Engineer: The target is an HPr domain-containing protein from Vibrio: MKTIDITVRAEDGLHARPAAALVKICSKMNSDIRIENGEKSCNAKSMMGVLKLGVKKGTVIRLTVDGGDEDINFTELTSKFDSLVNAL

The starting antibody Fv, with heavy (HC) and light (LC) chains each numbered sequentially, is: VH: QVQLPESGPRLVKPSETLSLTCSVSGESISNEFYLWTWIRQHPGKGLEWIGNILVVGTTNYSPSLKTRLTISIDTSKNQFYLRLNSATAADTAVYYCARLNLNLDPELEPDSGINVWGQGTTVTVSS VL: DIVMTQSPLSLPVTPGEPASISCRSSQSLLLLEGDDLLDWYLQKPGQSPQLLIYLASNRASGVPDRFSGSGSGTYFTLKISRVEAEDVGVYYCMQDIGARPTFGQGTKVEIK

Modelled complex:
Amino acid sequence: MKTIDITVRAEDGLHARPAAALVKICSKMNSDIRIENGEKSCNAKSMMGVLKLGVKKGTVIRLTVDGGDEDINFTELTSKFDSLVNAL
Amino acid sequence: QVQLPESGPRLVKPSETLSLTCSVSGESISNEFYLWTWIRQHPGKGLEWIGNILVVGTTNYSPSLKTRLTISIDTSKNQFYLRLNSATAADTAVYYCARLNLNLDPELEPDSGINVWGQGTTVTVSS
Amino acid sequence: DIVMTQSPLSLPVTPGEPASISCRSSQSLLLLEGDDLLDWYLQKPGQSPQLLIYLASNRASGVPDRFSGSGSGTYFTLKISRVEAEDVGVYYCMQDIGARPTFGQGTKVEIK
């Protein structure tokens, strides 16, 4: 299990477009992937779950990748996060 | 054969609320990848995005209308709504409801973007 | 908000000839590798707009192959290889990479 805390810097937070992109990438991975915003938590493969987290600009989320090709999937997600979310 | 008929009063008096209903026909409104969208077009002018709503209730509004605008959704009626308070003559336009498809994989679902449009309804704000 | 600028704003054409419309954005529209979130729409006289091109270069269902889209990042082009009379109307580009989609000003294509 690999975990990282990430600050969302995008003005509109984790809005519909980056949420859809994140779900698309995570859905192709053979790991269990979770996102936490404080006490809220979701499966990162669920669009409904990601949207209900209410991630705003400045929110620190916790990303967890567990099982499967864990190391490969964690590296891919963390390396692409800024282009998926924080770039816009 | 998805259709998005708009309905509501075609004449609105200044200072009153402009209210429209979009009825989603031929599919369930409950799709997590669809942005249910309002767009308007002033006489002789281009397209203006007004706002949208996701089935979870999250909304986004045009900055110029944000203080007067409410978009809501009722999944049990398969409808979403536009409410624009304090109408003025500048709000006279054709109003479209539309479906924006967020899916990014054409192999799974073609036609991302606004792939279904209503026929439009003209609303006139005049005394 | 992301500003979309179209050129030309008016495009008189002769049937059978090619036409080209450009669209420039104030920010990159590239989200994922190969995914530019730029669409093209056509509004024919008296009709609702219709989707022509999505993700910069994909023709929407039912759109003739004389329409093609190209470009990436901040500059995009819609081409009509041979204009037909039914192609008259106003063409709009739109970005939907941000939280608030925005349209270009429109390009009116008409027979001269």
């Amino acid at each position: 299990m690999k975990t990282i805390d990430i600050t969302v810097r995008a003005e509109d937070g984790l809005h519909a477009r980056p949420a859809a992109a994140l779900v698309k990438i995570c859905s192709k991975m053979n790991s269990d992937i979770r996102i936490e915003n404080g006490e809220k938590s979701c499966n990162a493969k669920s669009m409904m779950g990601v949207l209900k987290l209410g991630v705003k600009k400045g929110t620190v989320i916790r990303l967890t990748v567990d099982g499967g090709d864990e190391d490969i999937n964690f590296t891919e997600l963390t390396s692409k996060f800024d282009s998926l979310v924080n770039a816009l | 054969q998805v259709q998005l008929p708009e309905s509501g009063p075609r004449l609105v008096k200044p200072s009153e609320t402009l209210s429209l209903t979009c009825s989603v026909s031929g599919e369930s409104i409950s799709n997590e990848f669809y942005l249910w969208t309002w767009i308007r077009q002033h006489p002789g002018k281009g397209l203006e995005w007004i706002g949208n709503i996701l089935v979870v209730g999250t909304t986004n509004y045009s900055p110029s209308l944000k203080t007067r605008l409410t978009i809501s959704i009722d999944t049990s009626k398969n409808q979403f709504y536009l409410r624009l308070n304090s109408a003025t003559a500048a709000d006279t336009a054709v109003y479209y409801c539309a479906r924006l498809n967020l899916n990014l994989d054409p192999e799974l679902e073609p036609d991302s973007g606004i792939n279904v449009w209503g026929q439009g309804t003209t609303v006139t704000v005049s005394s | 908000d992301i500003v979309m600028t179209q050129s030309p704003l008016s495009l008189p054409v002769t049937p059978g000839e090619p036409a080209s419309i450009s669209c420039r954005s104030s920010q990159s529209l590239l989200l994922l590798e190969g995914d530019d979130l730029l669409d093209w729409y056509l509004q024919k006289p008296g009709q609702s707009p219709q989707l022509l091109i999505y993700l910069a270069s994909n023709r929407a269902s039912g759109v003739p192959d004389r329409f093609s889209g190209s470009g990436s990042g901040t500059y995009f082009t819609l081409k009509i290889s041979r204009v037909e009379a039914e192609d008259v109307g106003v063409y709009y580009c739109m970005q939907d990479i941000g939280a608030r989609p925005t349209f270009g000003q429109g390009t009116k294509v008409e027979i001269k």

Analyst: All structures and outcomes here come from prediction, and no affinity is measured.

Engineer: What happens with HC L35Y, LC L31D and LC I97L together?

Analyst: Predicted affinity decreases sharply. HC Y35 still meets target A16 and LC L97 settles against target L88, but LC D31 gives up the leucine's contacts with target R17 and A21. Salt bridges to target K24 and D12 also disappear, though one forms to K28. No single edit can be blamed.

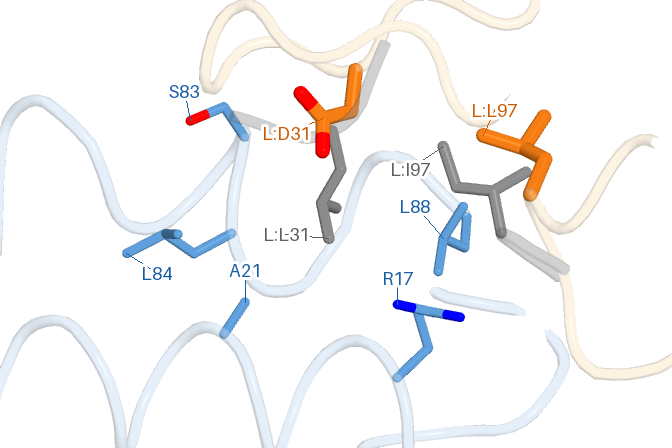
LC I97L and L31D near target R17, A21, L84 and L88, with old side chains gray, new ones orange and target residues blue. These views use one predicted model apiece and draw its polar contacts as dashes; some don't hold up in repeat predictions, and the text doesn't count them.

Engineer: And HC V55F, in CDR-H2?

Analyst: It performs about the same in silico. Phenylalanine rests on target M48, which valine only grazes, but neighboring HC V56 loses target L51 and K52. The gain and loss may cancel, and the starting design stays.

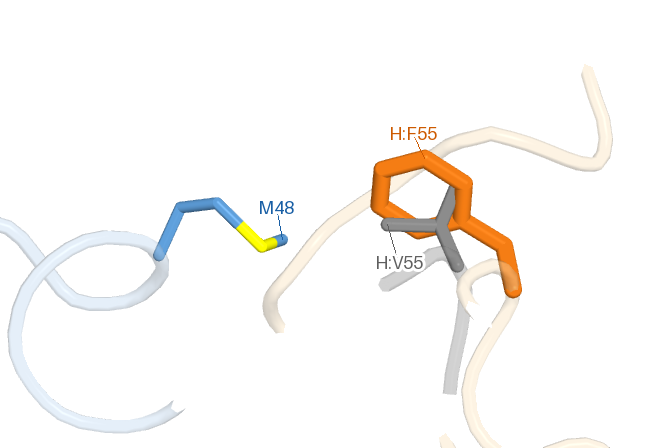
HC V55F beside target M48.

Engineer: How about HC N101Y with LC L37P, D96L and G98L?

Analyst: This candidate underperforms badly in silico. It has no reliable predicted placement, so its contacts cannot be read. Originally, LC L37 lies against target R17 and LC D96 forms a salt bridge with it, so disturbing that site is one possible cause.

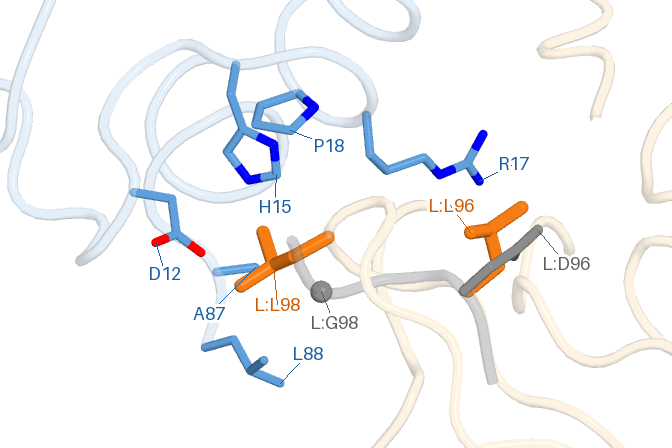
LC G98L and D96L near target D12, H15 and R17.

Engineer: What does LC Q27A do?

Analyst: Predicted affinity barely moves. The glutamine only brushes target L88 and alanine makes no lasting contact, suggesting that this CDR-L1 side chain contributes little.

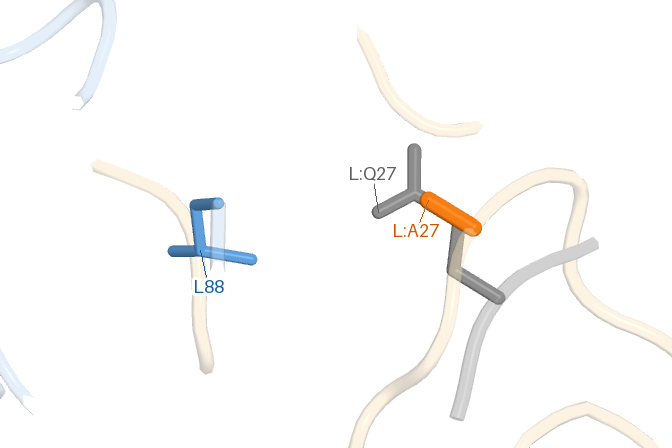
LC Q27A near target L88.

Engineer: Suppose HC L35P and L54V come with LC Q27H and R100S?

Analyst: The candidate ties with the start in silico. The HC edits loosen contact with target A16 and L51, and LC S100 lacks arginine's salt bridge to target D12. In possible compensation, LC H27 reaches target L88 and HC L102 adds packing against target R17 and A20.

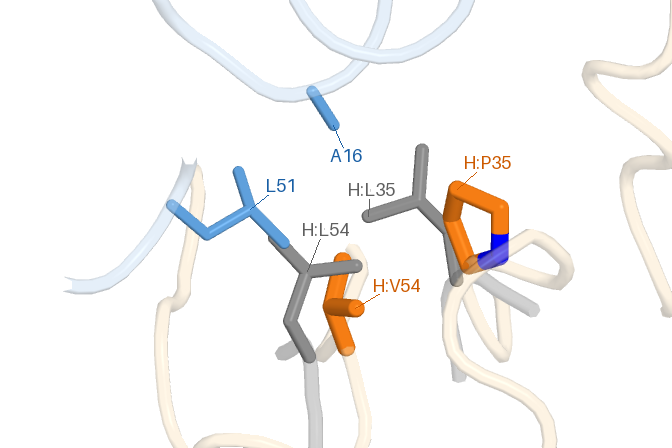
HC L54V and L35P near target A16 and L51.

Engineer: What about HC L102W, in CDR-H3?

Analyst: It is predicted to destabilize the complex. Leucine sits against target A16, while tryptophan also covers R17, A20 and M47, keeping the backbone hydrogen bond to R17. However, HC E32 loses target M47 and M48, and HC L35 loses A16. The large ring may displace its neighbors.

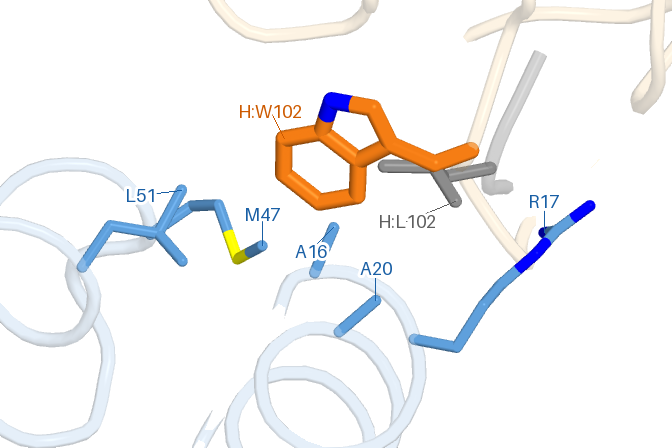
HC L102W among target A16, R17, A20 and M47.

Engineer: How do HC F33I, HC L104T and LC D96N fare?

Analyst: Predicted affinity is essentially unchanged. HC I33 retains little of phenylalanine's contact with target M47. HC T104 trades packing against target A21 and K24 for a hydrogen bond to K24, and LC N96 hydrogen-bonds to target R17 in place of the salt bridge. These polar substitutes seem adequate, but none is adopted.

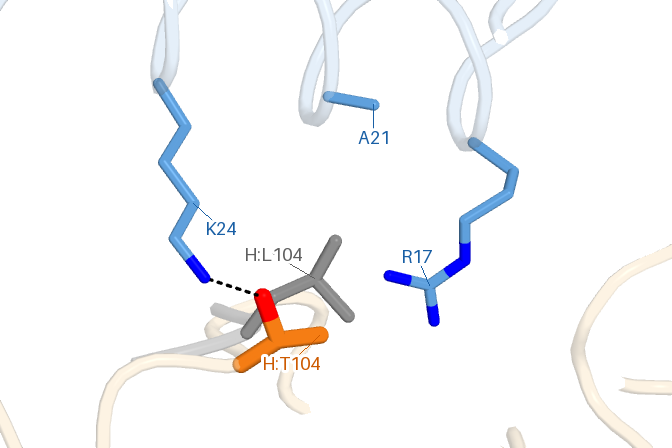
HC L104T near target R17, A21 and K24.

Engineer: And HC S112D?

Analyst: Predicted affinity increases greatly, making this the best design so far. The CDR-H3 serine has no stable target contact, whereas aspartate forms a salt bridge with target R17, and HC L102 now lies against R17 and A20. Pairing a carboxylate with that positive charge apparently outweighs the loss of backbone hydrogen bonds to R17 and of LC D35's salt bridge to target K24.

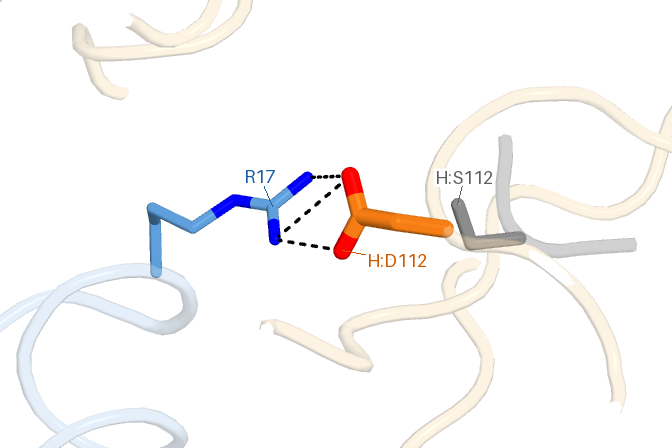
HC S112D beside target R17.

Engineer: From there, what about HC L104V, HC D112W and LC L31M?

Analyst: The combination is predicted to destabilize the complex severely. HC W112 hardly reaches target R17 and cannot form a salt bridge, the likeliest cause. The other edits may contribute: HC position 104 shifts from target A21 to K24, and LC position 31 from target L84 to R17.

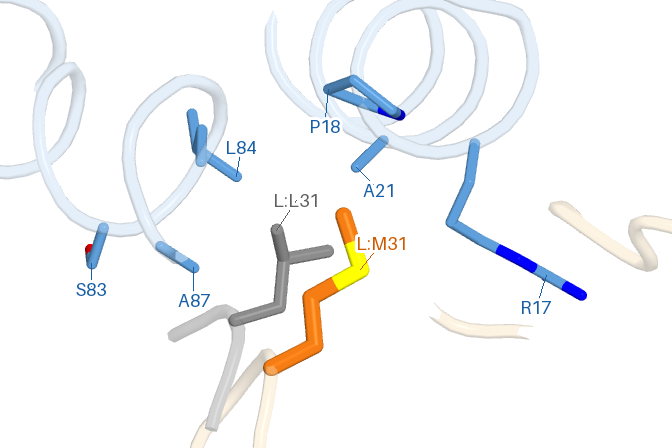
LC L31M near target R17, A21 and L84.

Engineer: Does HC L54I change anything?

Analyst: It matches the best design so far in silico. Both isomers lie against target L51, so either hydrophobic shape seems to serve, and leucine stays.

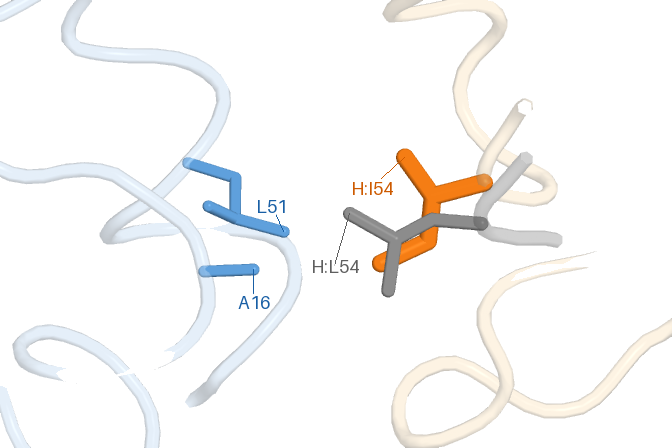
HC L54I near target A16 and L51.

Engineer: What of HC L35D with LC L31R, A99S and R100G?

Analyst: Predicted affinity falls steeply. HC D35 largely withdraws from target A16, and LC R31 moves from target L84 to L88. LC S99 hydrogen-bonds to target D12 but loses alanine's packing against D12 and H15, while LC G100 removes the salt bridge to D12. Charges at hydrophobic sites and a looser hold on that target loop could both matter.

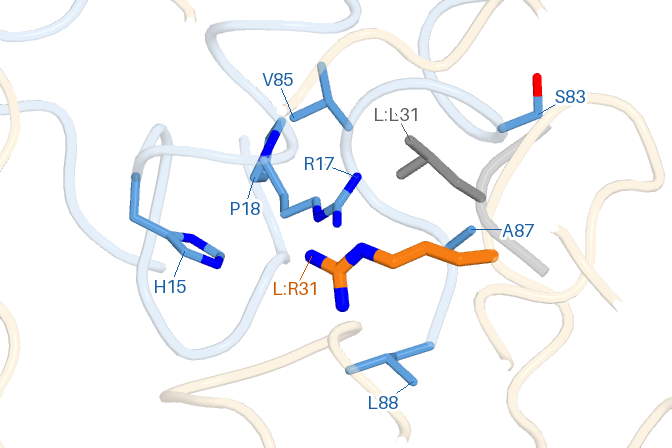
LC L31R near target H15, R17 and L88.

Engineer: And HC E32P, F33W and E109D?

Analyst: This candidate outperforms the best design so far in silico, and all three edits carry forward. HC P32 keeps contact with target M47 and M48, though without glutamate's hydrogen bond to the M48 backbone. HC W33 keeps phenylalanine's contacts with target A20, V23 and M47 and extends to K24. HC position 109 stays off the target. A broader ring plausibly suits this mostly nonpolar helical patch, but its effect is not isolated.

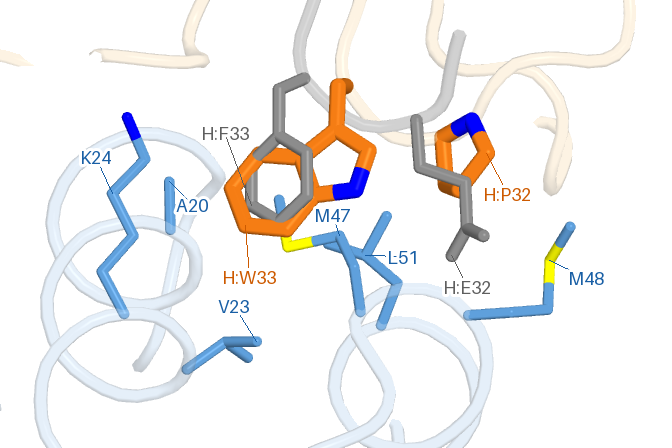
HC F33W and E32P against target A20, V23, K24, M47 and M48.

Engineer: What does HC L35S do?

Analyst: It is predicted to leave the complex about as stable. Serine gives up leucine's contact with target A16, which therefore looks dispensable. The edit is not kept.

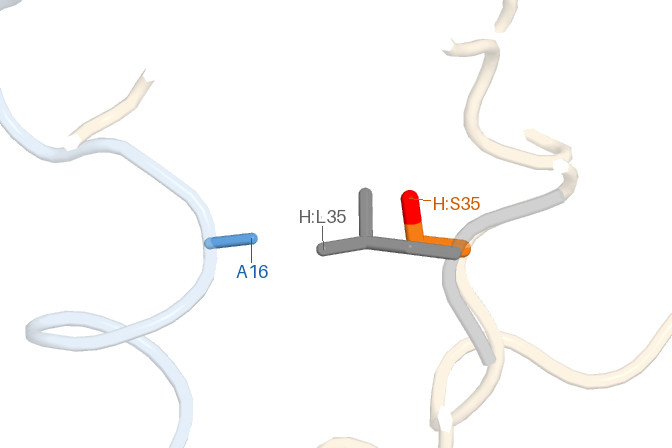
HC L35S near target A16.

Engineer: How about LC L31D alone?

Analyst: Predicted affinity decreases. Here the leucine only skims target R17, A21 and A87, and aspartate makes no lasting contact. LC L32 also slips from target I25 while gaining S83, and LC L37 loses target R17. The charge may unsettle CDR-L1, so being near an arginine is not enough to favor an acid.

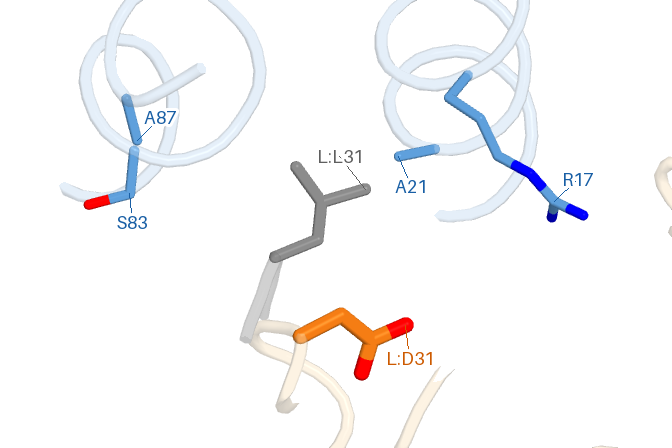
LC L31D near target R17, A21, S83 and A87.

Engineer: And LC D96Q, in CDR-L3?

Analyst: There is no clear change in predicted affinity, so aspartate stays. Its salt bridge to target R17 becomes a hydrogen bond. As with the earlier asparagine, a neutral polar partner seems sufficient.

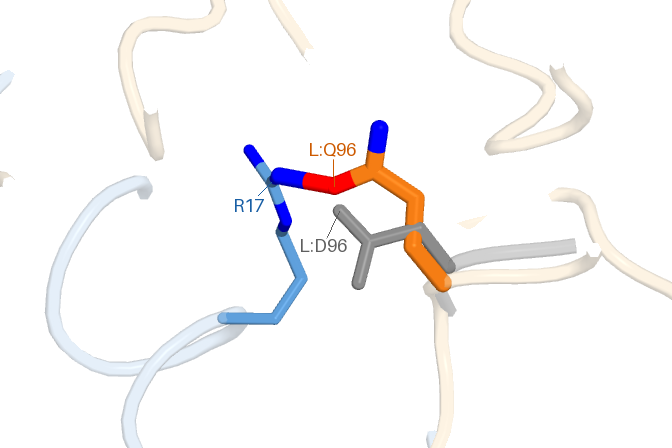
LC D96Q beside target R17.

Engineer: What about HC N101S, N103T and P110D with LC G98R?

Analyst: They are predicted to stabilize the complex, giving a new best design so far. Their own contacts hardly explain it: HC S101 still just grazes target R17, HC T103 loses asparagine's hydrogen bond and packing with target K24, HC D110 stays clear, and LC R98 only brushes target D12 and H15. However, LC I97 and A99 gain backbone hydrogen bonds to target H15 and D12, respectively, so CDR-L3 may sit better.

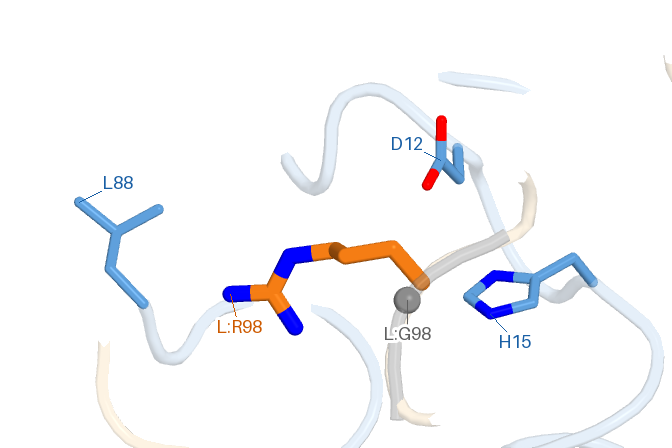
LC G98R near target D12, H15 and L88.

Engineer: How does HC S101G fare with LC L32I and D96P?

Analyst: It underperforms by a wide margin in silico. HC G101 gains a backbone hydrogen bond to target R17, and LC I32 adds target S83 to L84. LC P96 has a backbone hydrogen bond to R17 but loses the salt bridge, and HC L35 and L54 leave target A16. Since glutamine is tolerated at LC 96, altered loop shape or the missing polar side chain seems likelier than lost charge alone.

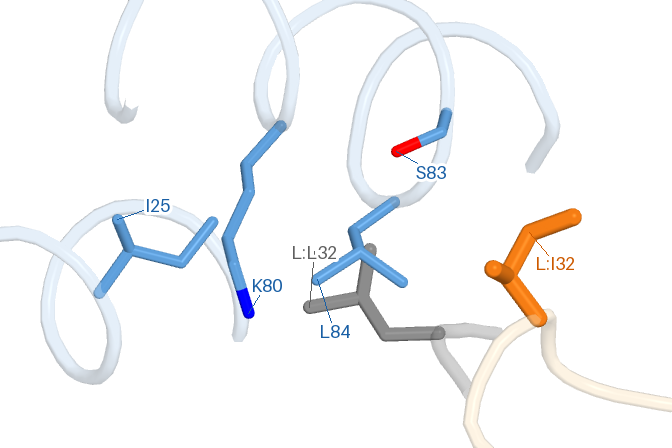
LC L32I near target I25, K80, S83 and L84.

Engineer: And HC W33Y with LC L37Y and I97N?

Analyst: Predicted affinity drops substantially. HC Y33 keeps target M47 but loses A20 and V23, while LC Y37 still meets target R17. LC N97 loses the backbone hydrogen bond to target H15, and LC A99 loses its bond to D12. Either weakened region could be responsible.

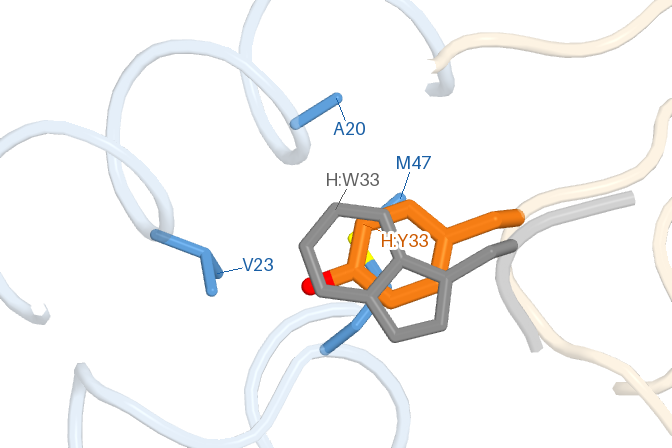
HC W33Y near target A20, V23 and M47.

Engineer: Which design is best overall?

Analyst: The one carrying HC E32P, F33W, N101S, N103T, E109D, P110D and S112D with LC G98R. It far outperforms the start in silico, with a confidently modelled interface: VH: QVQLPESGPRLVKPSETLSLTCSVSGESISNPWYLWTWIRQHPGKGLEWIGNILVVGTTNYSPSLKTRLTISIDTSKNQFYLRLNSATAADTAVYYCARLSLTLDPELDDDDGINVWGQGTTVTVSS VL: DIVMTQSPLSLPVTPGEPASISCRSSQSLLLLEGDDLLDWYLQKPGQSPQLLIYLASNRASGVPDRFSGSGSGTYFTLKISRVEAEDVGVYYCMQDIRARPTFGQGTKVEIK

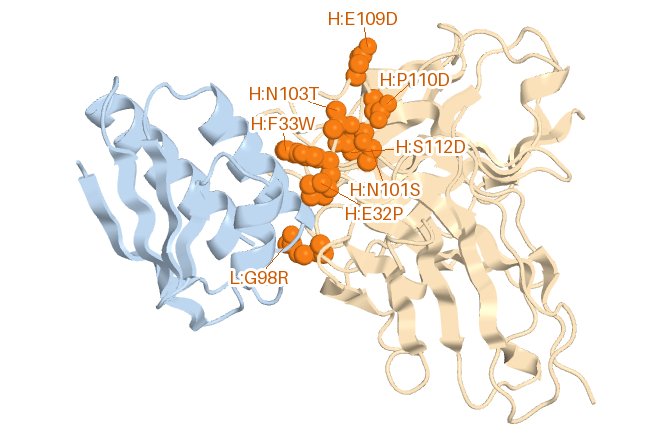
The final complex, with the target pale blue, the binder pale orange and changed side chains as orange spheres.

Engineer: What does this target want from a binder?

Analyst: The predictions most clearly favor aspartate at HC 112 to pair with target R17, supported by LC L37 and a polar side chain at LC 96. They also favor hydrophobic cover on the helices: HC P32 and W33 over target A20, V23, M47 and M48; HC L54, V55 and V56 along target M48, L51 and K52; HC L102 and L104 across target A16 to K24; and LC L31 and L32 at target L84. The CDR-L3 backbone holds target D12 and H15, while HC 35 and LC 27 tolerate smaller residues.

The predictions argue against tryptophan at HC 102 and aspartate at LC 31. Tryptophan at HC 112, tyrosine at HC 33, and leucine or proline at LC 96 also look risky, though that evidence comes only from combined edits.